# Fitting a minibinder to a Pseudomonas phage protein

How can a small protein grip a surface that is both oily and charged? The target, a Pseudomonas phage protein of the HK97 gp10 family, presents a helix and neighbouring strands where hydrophobic side chains lie among acidic and basic ones. A binder must cover the nonpolar patches while compensating any polar group it strips of water.

Target sequence: MIDPIEHPSVRGKLSAKYLEMIRELDTIHFMLRDQAIELRDAFFADAKREGKILYRTVQVKVNKQESVSIIWKRVSFVDLPGGKKKQRTTAIPKGKGHSYREDAVVKKADYWLQQLFHTYEPKFAIIRESLVSNMKARKTLLELQRRVNANPPIE

Starting binder, 66 residues: MDFDLDSFLARYDSSILEGDNDLEEAEERVEAYRAWRSSPGASARDKAKVSVFIELLERAIAELSR

In silico complex, binder last:
């Protein structure tokens, strides 16, 4: 037999193999998420040592589809009516690519924050690129599995 | 199984350091972190992570209290 993909049991085995590969990519995705969280926590630990208010922060956002975003934010404190104050954050646009520009994030920030950005942002950028590449691989495997599943036997 | 630190911090996590808040929200979060840190199940590593969040949040509380 020189066309094993036309046999129903072979088609089921190929589809199962693609599913196994997709599951491994999902495992890698969650490992990348966890690495981003660990880097965020390390950033906070370094920021704690400075003893100052953190006017730039980083969010690791996981949405309902498990998509991971790593977002730099500006922090400000605004006066409200009645003498109250509120902490406000504003997401900083990244633009295209996997990296934030230094002048978009820390241009007007204190030197210690500029140094933390230099330390952490390149590591975050690698994770952003890896997350995108992992999703592209997953989509390719899903398409291959879909084509195997859609190939009916000759009746 | 007890709630692990990473799962706990995802629910009560650094989101208040990353988002909008007011004094009452920040104070409530510090008290929740302190209560968790005092629990018998918390490891030294986990207590250290929570202590970082508490210290950063206390600086924000001082500014919000002005």
């Amino acid at each position: 037999m020189i066309d094993p993909i036309e046999h129903p049991s072979v088609r089921g085995k190929l589809s199962a193999k693609y599913l196994e590969m997709i599951r491994e990519l999902d495992t890698i995705h969650f490992m990348l998420r966890d690495q981003a969280i660990e880097l965020r926590d390390a950033f906070f630990a370094d920021a704690k040592r400075e003893g100052k208010i953190l006017y730039r922060t980083v969010q690791v956002k996981v949405n309902k589809q498990e998509s991971v975003s790593i977002i730099w934010k500006r922090v400000s404190f605004v006066d409200l009516p009645g003498g109250k104050k509120k902490q406000r954050t504003t997401a900083i646009p990244k633009g295209k690519g996997h990296s934030y520009r230094e002048d978009a994030v820390v241009k007007k920030a204190d030197y210690w924050l500029q140094q933390l950005f230099h330390t952490y942002e390149p590591k975050f950028a690698i994770i952003r690129e890896s997350l995108v590449s992992n999703m592209k691989a997953r989509k390719t495997l899903l398409e291959l599995q879909r084509r195997v599943n859609a190939n009916p036997p000759i009746e | 199984m007890d709630f692990d630190l990473d799962s706990f911090l995802a629910r009560y996590d650094s989101s208040i350091l990353e988002g909008d808040n007011d004094l009452e929200e920040a104070e409530e979060r510090v008290e929740a972190y302190r209560a968790w840190r005092s629990s018998p199940g918390a490891s030294a590593r986990d207590k250290a992570k929570v202590s970082v969040f508490i210290e950063l949040l206390e600086r924000a509380i001082a500014e919000l209290s002005r």

Nothing here is measured: the structures are computed, and every effect on binding is a judgement drawn from a model's rating of the interface.

Initially, the binder's long loop runs along the target's strands near Q87 and T89, while its helix 3 lies across target F44, K48 and F77. All mutations are in the binder, and each mutant is built from and compared with the best design so far.

## 1. I16V/N21L

What happens when I16V shortens one loop side chain and N21L makes another nonpolar?

Prediction: The mutant is more likely to bind, by the model, and becomes the best design so far. I16 only grazes target Q87, whereas V16 rests on target F44. L21 keeps the asparagine's packing and backbone hydrogen bond with Q87. Binder L17 moves from target F44 to L54, and binder E18 switches its salt bridge from target R40 to K73. A better seated loop may explain the gain, though neither mutation is isolated.

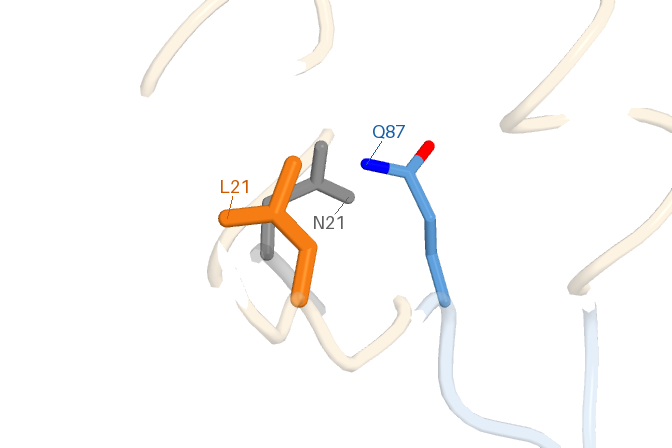
N21L beside target Q87, with the old side chain gray, the new one orange and target residues blue. Each close-up shows one of several predicted models, with close polar atoms joined by dashes; the description keeps to bonds found in a majority of the models.

## 2. D20E/L21G

How does the loop respond to a longer acid at 20 and glycine at 21?

Prediction: This mutant scores far below the best design so far, and the model cannot place it reliably. D20 lies against target K86 and R88, forming a salt bridge with R88, while L21 pairs with the backbone of target Q87. Glutamate may overshoot, and glycine may loosen the pairing.

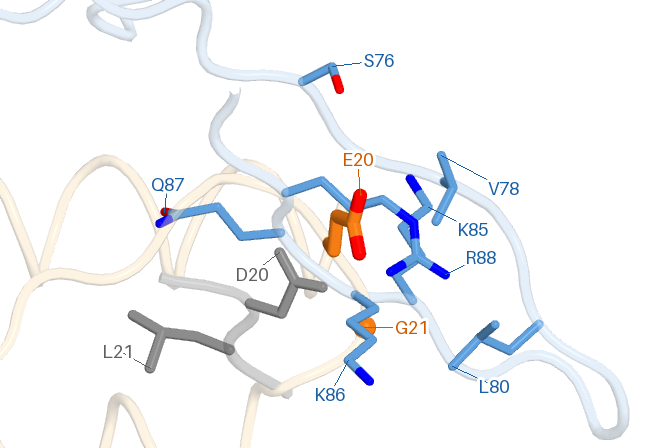
D20E/L21G laid onto the earlier pose, near target K86, Q87 and R88.

## 3. R59G/E63T

What follows from replacing two long, charged side chains in helix 3 with glycine and threonine?

Prediction: Binding is predicted to be much worse, with no dependable bound arrangement. R59 donates hydrogen bonds to the target backbone at A47, K48 and K52. E63 lies on target I53 and F77 and pairs with K85. Neither replacement has that reach, and both favor helices less, so lost contacts and a weakened helix are plausible causes.

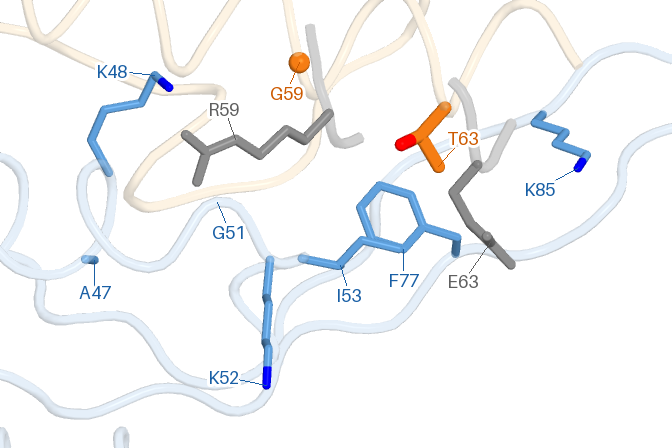
R59G/E63T with target A47, K48, K52, I53, F77 and K85.

## 4. E55A/L64Y

How does helix 3 fare with alanine at 55 and tyrosine at 64?

Prediction: By the model, the mutant is far less likely to bind, and its position is uncertain. E55 leans on target K48, and L64 nestles among target F77, K85, K86 and Q87. Tyrosine may crowd that space, while alanine removes an acid beside a lysine.

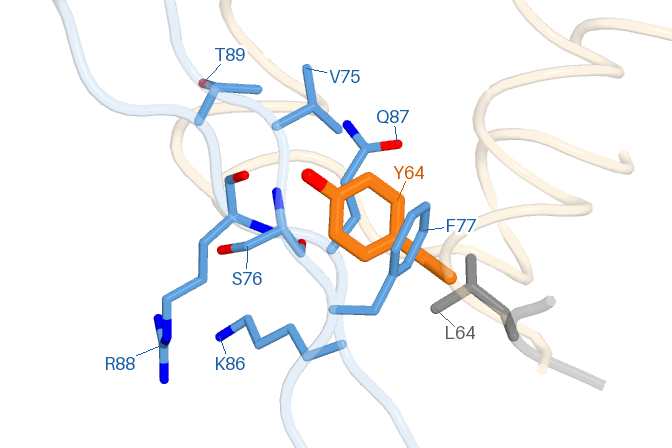
L64Y laid onto the earlier pose, near target F77, K86 and Q87.

## 5. L56K/R59V

Suppose helix 3 gains a positive charge at 56 and loses one at 59. What changes?

Prediction: The mutant scores far below the best design so far and has no trustworthy placement. L56 covers target F44, A47 and K48, so lysine would probably bring charge onto a nonpolar patch beside another lysine. Valine cannot supply R59's hydrogen bonds to the target backbone. Preserving net charge does not preserve local chemistry.

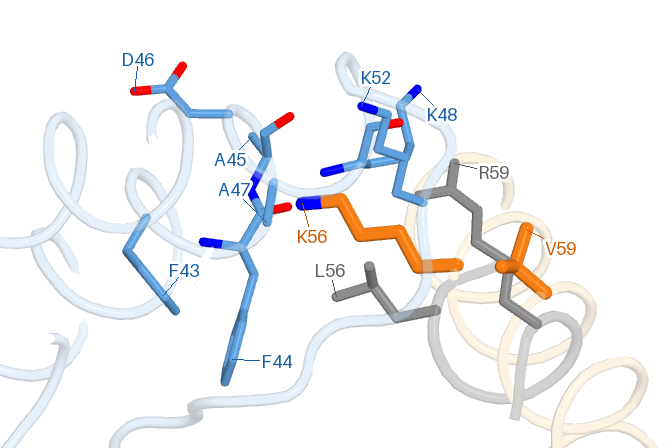
L56K/R59V laid onto the earlier pose, near target F44, A47, K48 and K52.

## 6. D13S/E18N

What is the effect of making two loop acids neutral?

Prediction: Much worse binding is expected, and the model settles on no clear complex. D13 forms a salt bridge with target R40, although it also sits near the like charge of target D41. E18 pairs with target K73. Serine and asparagine can hydrogen-bond, but losing the charge attraction may leave the loop poorly anchored.

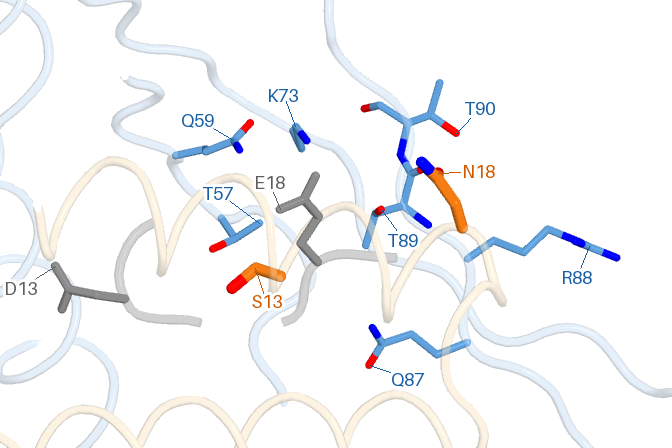
D13S/E18N laid onto the earlier pose, near target Q59, K73 and T89.

## 7. A48K/L57Q

What do lysine at 48 and glutamine at 57 do in helix 3?

Prediction: The mutant scores above the best design so far and replaces it. L57 has no lasting target contact, but Q57 hydrogen-bonds to target Q87, amide being a natural partner for amide. Binder position 48 makes no consistent contact before or after. In the loop, L17 gains packing on target V75, and the backbones of D13 and S14 bond to target Q59 and R40, respectively. Q57 is the more visible contributor, but an indirect effect of A48K remains possible.

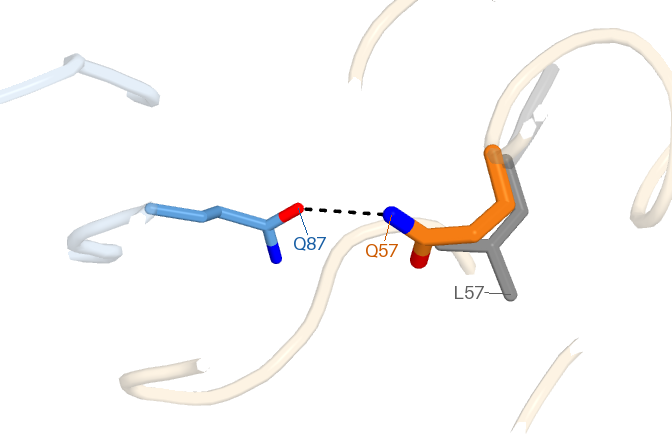
L57Q beside target Q87.

## 8. D20S/E63S

What if serine replaces an acid in the loop and another in helix 3?

Prediction: The model finds this mutant far less likely to bind and cannot position it with confidence. D20 rests against target K86 and R88 and hydrogen-bonds to the T89 backbone. E63 combines packing on target I53 and F77 with a salt bridge to K85. Short, neutral serines probably complement this basic region poorly.

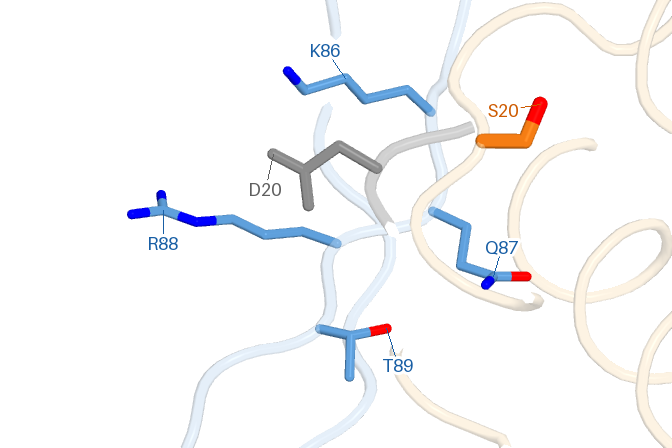
D20S laid onto the earlier pose, near target K86, R88 and T89.

## 9. L9Y/A60E

How do two larger side chains fare, tyrosine in helix 1 and glutamate in helix 3?

Prediction: The mutant is predicted to bind much worse, and its docking is unresolved. L9 merely brushes target R40, while A60 sits against target F77. Glutamate would press bulk and charge onto an aromatic ring, a plausible penalty, though the tyrosine may also contribute.

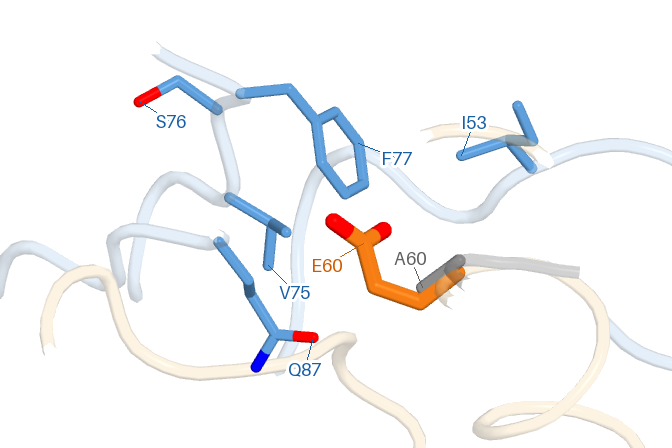
A60E laid onto the earlier pose, near target I53, V75 and F77.

## 10. L23I/F53L

What comes of two hydrophobic swaps, L23I in helix 2 and F53L in helix 3?

Prediction: This mutant scores below the best design so far. Either residue at 23 only skims target K85, and L53 still meets target F44 as F53 does. The loop loses hydrogen bonds from S15 to target V58 and from G19 to target Q87. An aromatic ring may fit F44 better, but the contacts do not clearly explain the decline.

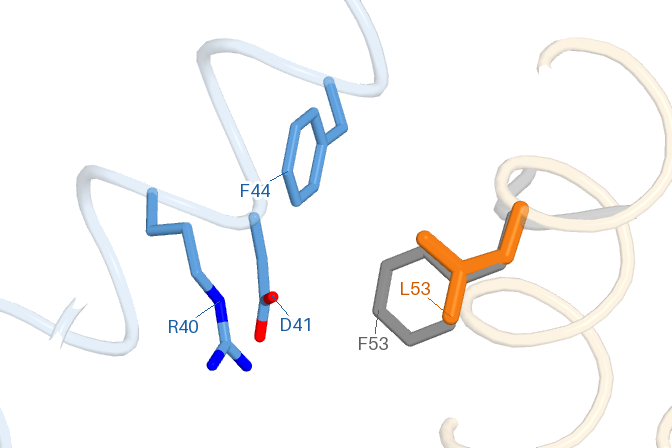
F53L with target R40, D41 and F44.

## 11. L17G/Q57P

What happens with glycine at loop position 17 and proline at 57 in helix 3?

Prediction: Binding is far less likely, by the model. L17 packs against target L54 and V75, and its backbone bonds to Q87 and T89; G17 makes only glancing contact with target K73 and T89. P57 loses the hydrogen bond to target Q87 and may distort the helix. Binder V16 also leaves target F44, suggesting a wider loosening of the loop.

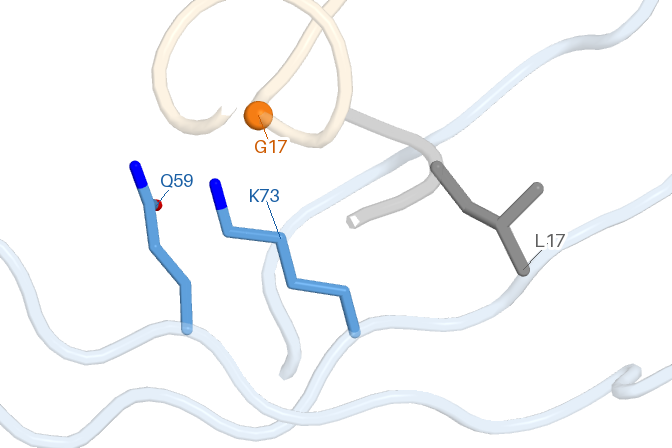
L17G near target Q59 and K73, with the old binder laid onto the new pose.

## 12. S14G/V52D

What happens with glycine at loop position 14 and aspartate at 52 in helix 3?

Prediction: The mutant is predicted to bind better and is now the best design so far. G14 keeps the backbone hydrogen bond to target R40 and adds one to the backbone of target V60, perhaps because glycine turns more freely. V52 touches target F44 and K48; D52 instead lies against A45 and K48 and forms a salt bridge with that lysine. Binder D6 gains packing on target I37 but nears the like charge of D34. Either mutation, or both, could supply the gain.

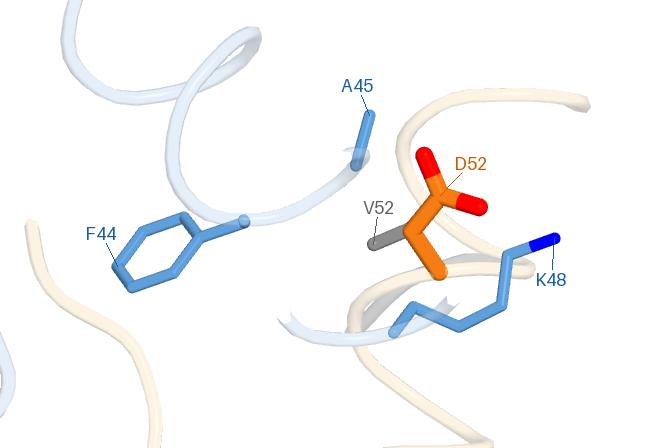
V52D with target F44, A45 and K48.

## 13. A60I/E63F

How does helix 3 respond to larger hydrophobic residues at 60 and 63?

Prediction: The mutant scores far below the best design so far. I60 keeps alanine's contact with target F77 and also reaches Q87. F63 still covers target I53 and F77 and touches K85, but cannot form the salt bridge. Loop hydrogen bonds to target R40 and V58 disappear too. The added bulk apparently fails to repay the lost polar interactions.

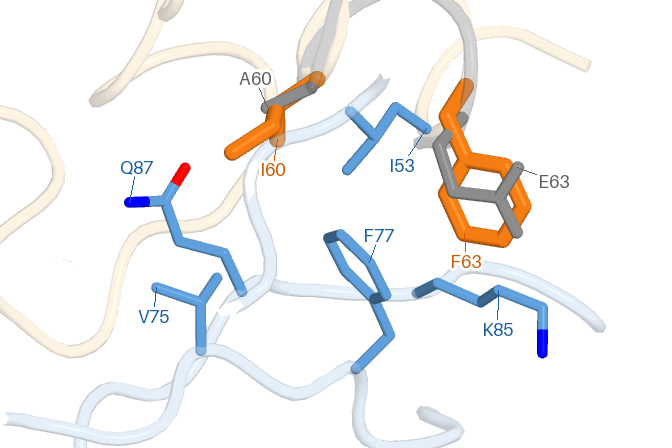
A60I/E63F with target I53, F77, K85 and Q87.

## 14. V16I/A35E

What follows from restoring isoleucine at loop position 16 and placing glutamate at 35 in helix 2?

Prediction: Worse binding is predicted. I16 keeps valine's packing on target F44 and backbone bond to T57, and neither residue at 35 steadily touches the target. Binder S15 loses hydrogen bonds to target T57 and V58, although binder D6 gains a salt bridge with target R40. The extra carbon may nudge the loop, consistent with mutant 1, but both comparisons include a second mutation.

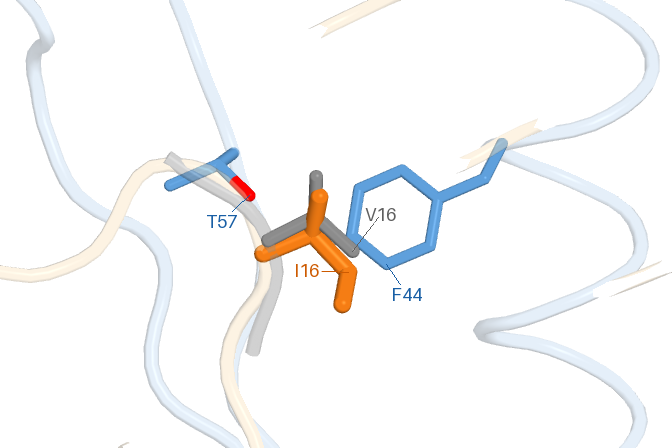
V16I with target F44 and T57.

## 15. L9Y/R66M

How does tyrosine at 9 in helix 1 fare alongside methionine at the C-terminus?

Prediction: By the model, this mutant is much less likely to bind. Where L9 grazes target R40, Y9 packs against it and hydrogen-bonds to target D41. Position 66 stays marginal near target K85, and binder D6 leaves target I37. These contacts do not account for so large a drop. Both mutants containing L9Y fare badly, which casts suspicion on it without isolating it.

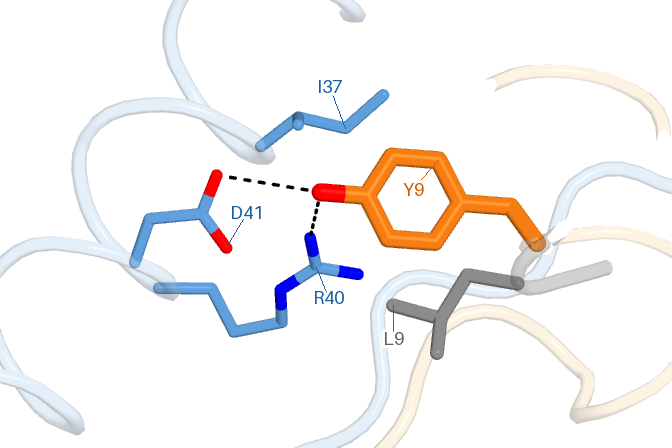
L9Y with target I37, R40 and D41.

## 16. D13P/E18Q

What do proline at 13 and glutamine at 18 do to the loop?

Prediction: The mutant is expected to bind far worse. The D13 backbone hydrogen-bonds to target Q59, whereas P13 makes only faint contact there. Q18 still reaches target K73, but a neutral hydrogen bond replaces E18's salt bridge. Binder G14 and S15 lose bonds to target V60 and T57, respectively. Proline may distort the loop while glutamine weakens its anchor.

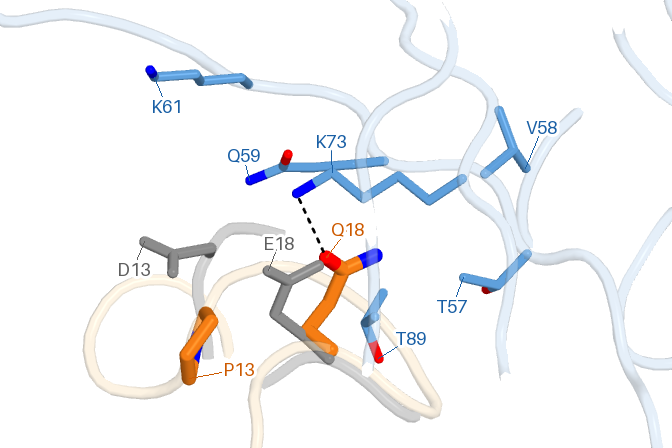
D13P/E18Q with target T57, Q59 and K73.

## 17. G19S/L64I

What results from serine at loop position 19 and isoleucine at 64 in helix 3?

Prediction: The mutant scores far below the best design so far, and the model finds no convincing placement. The G19 backbone bonds to target T89, possibly in a conformation that suits serine poorly. L64 fits against target F77 and K85 through Q87, where isoleucine's branch near the backbone may sit awkwardly. Together with L64Y, this hints that shape matters here, although neither mutation is tested alone.

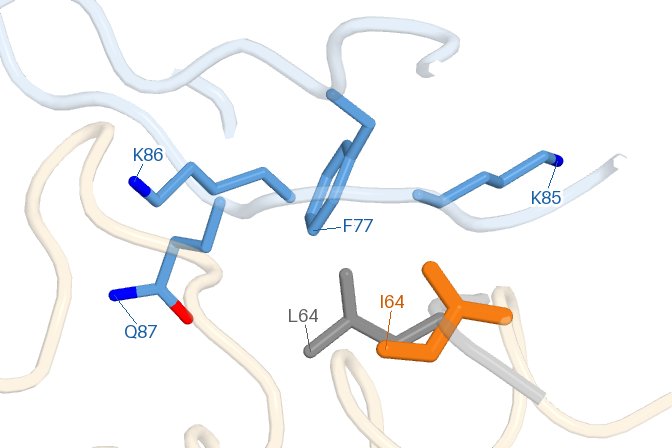
L64I laid onto the earlier pose, near target F77, K85, K86 and Q87.

## What the target wants from a binder

The best design overall is mutant 12, which carries S14G/I16V/N21L/A48K/V52D/L57Q. It is predicted to bind far better than the start, and the model is confident in its interface.

Final binder: MDFDLDSFLARYDGSVLEGDLDLEEAEERVEAYRAWRSSPGASARDKKKVSDFIELQERAIAELSR

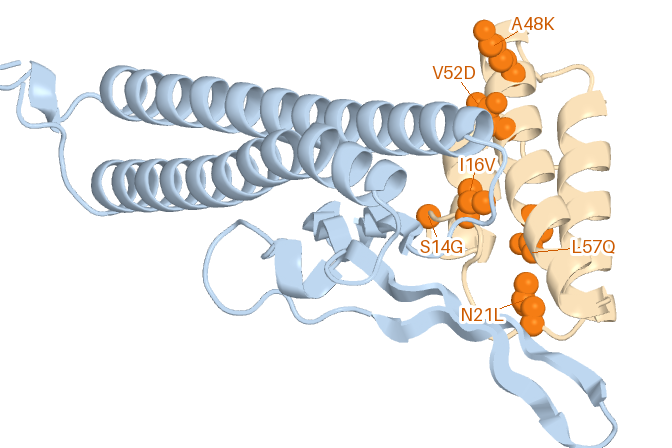
The final complex, with the target pale blue, the binder pale orange and side chains that differ from the start as orange spheres.

Because mutations come in pairs, preferences at single positions remain inferences. The predictions favor a binder loop, residues 13 to 21, whose backbone bonds along the target's strands. Glycines at 14 and 19 appear to suit its shape, V16 covers target F44, L17 covers target L54 and V75, and L21 lies on target Q87. Acids at binder 18 and 20 meet target K73 and R88.

On helix 3, the predictions favor nonpolar F53 and L56 against target F44, and small A60 with L64 against target F77. Polar residues need matching partners: binder D52 with target K48, E63 with target K85, Q57 with target Q87, and R59 with the target backbone at A47, K48 and K52. Binder R45 and K49 face the acidic patch at target E38 and D41.

The predictions argue against neutralizing the acids at binder 18, 20 and 63, shortening R59, or placing charge at 56 or 60. They also disfavor added bulk at 9 and 60, reshaping L64, stripping the side chain from 17 or 21, and proline at 13 or 57.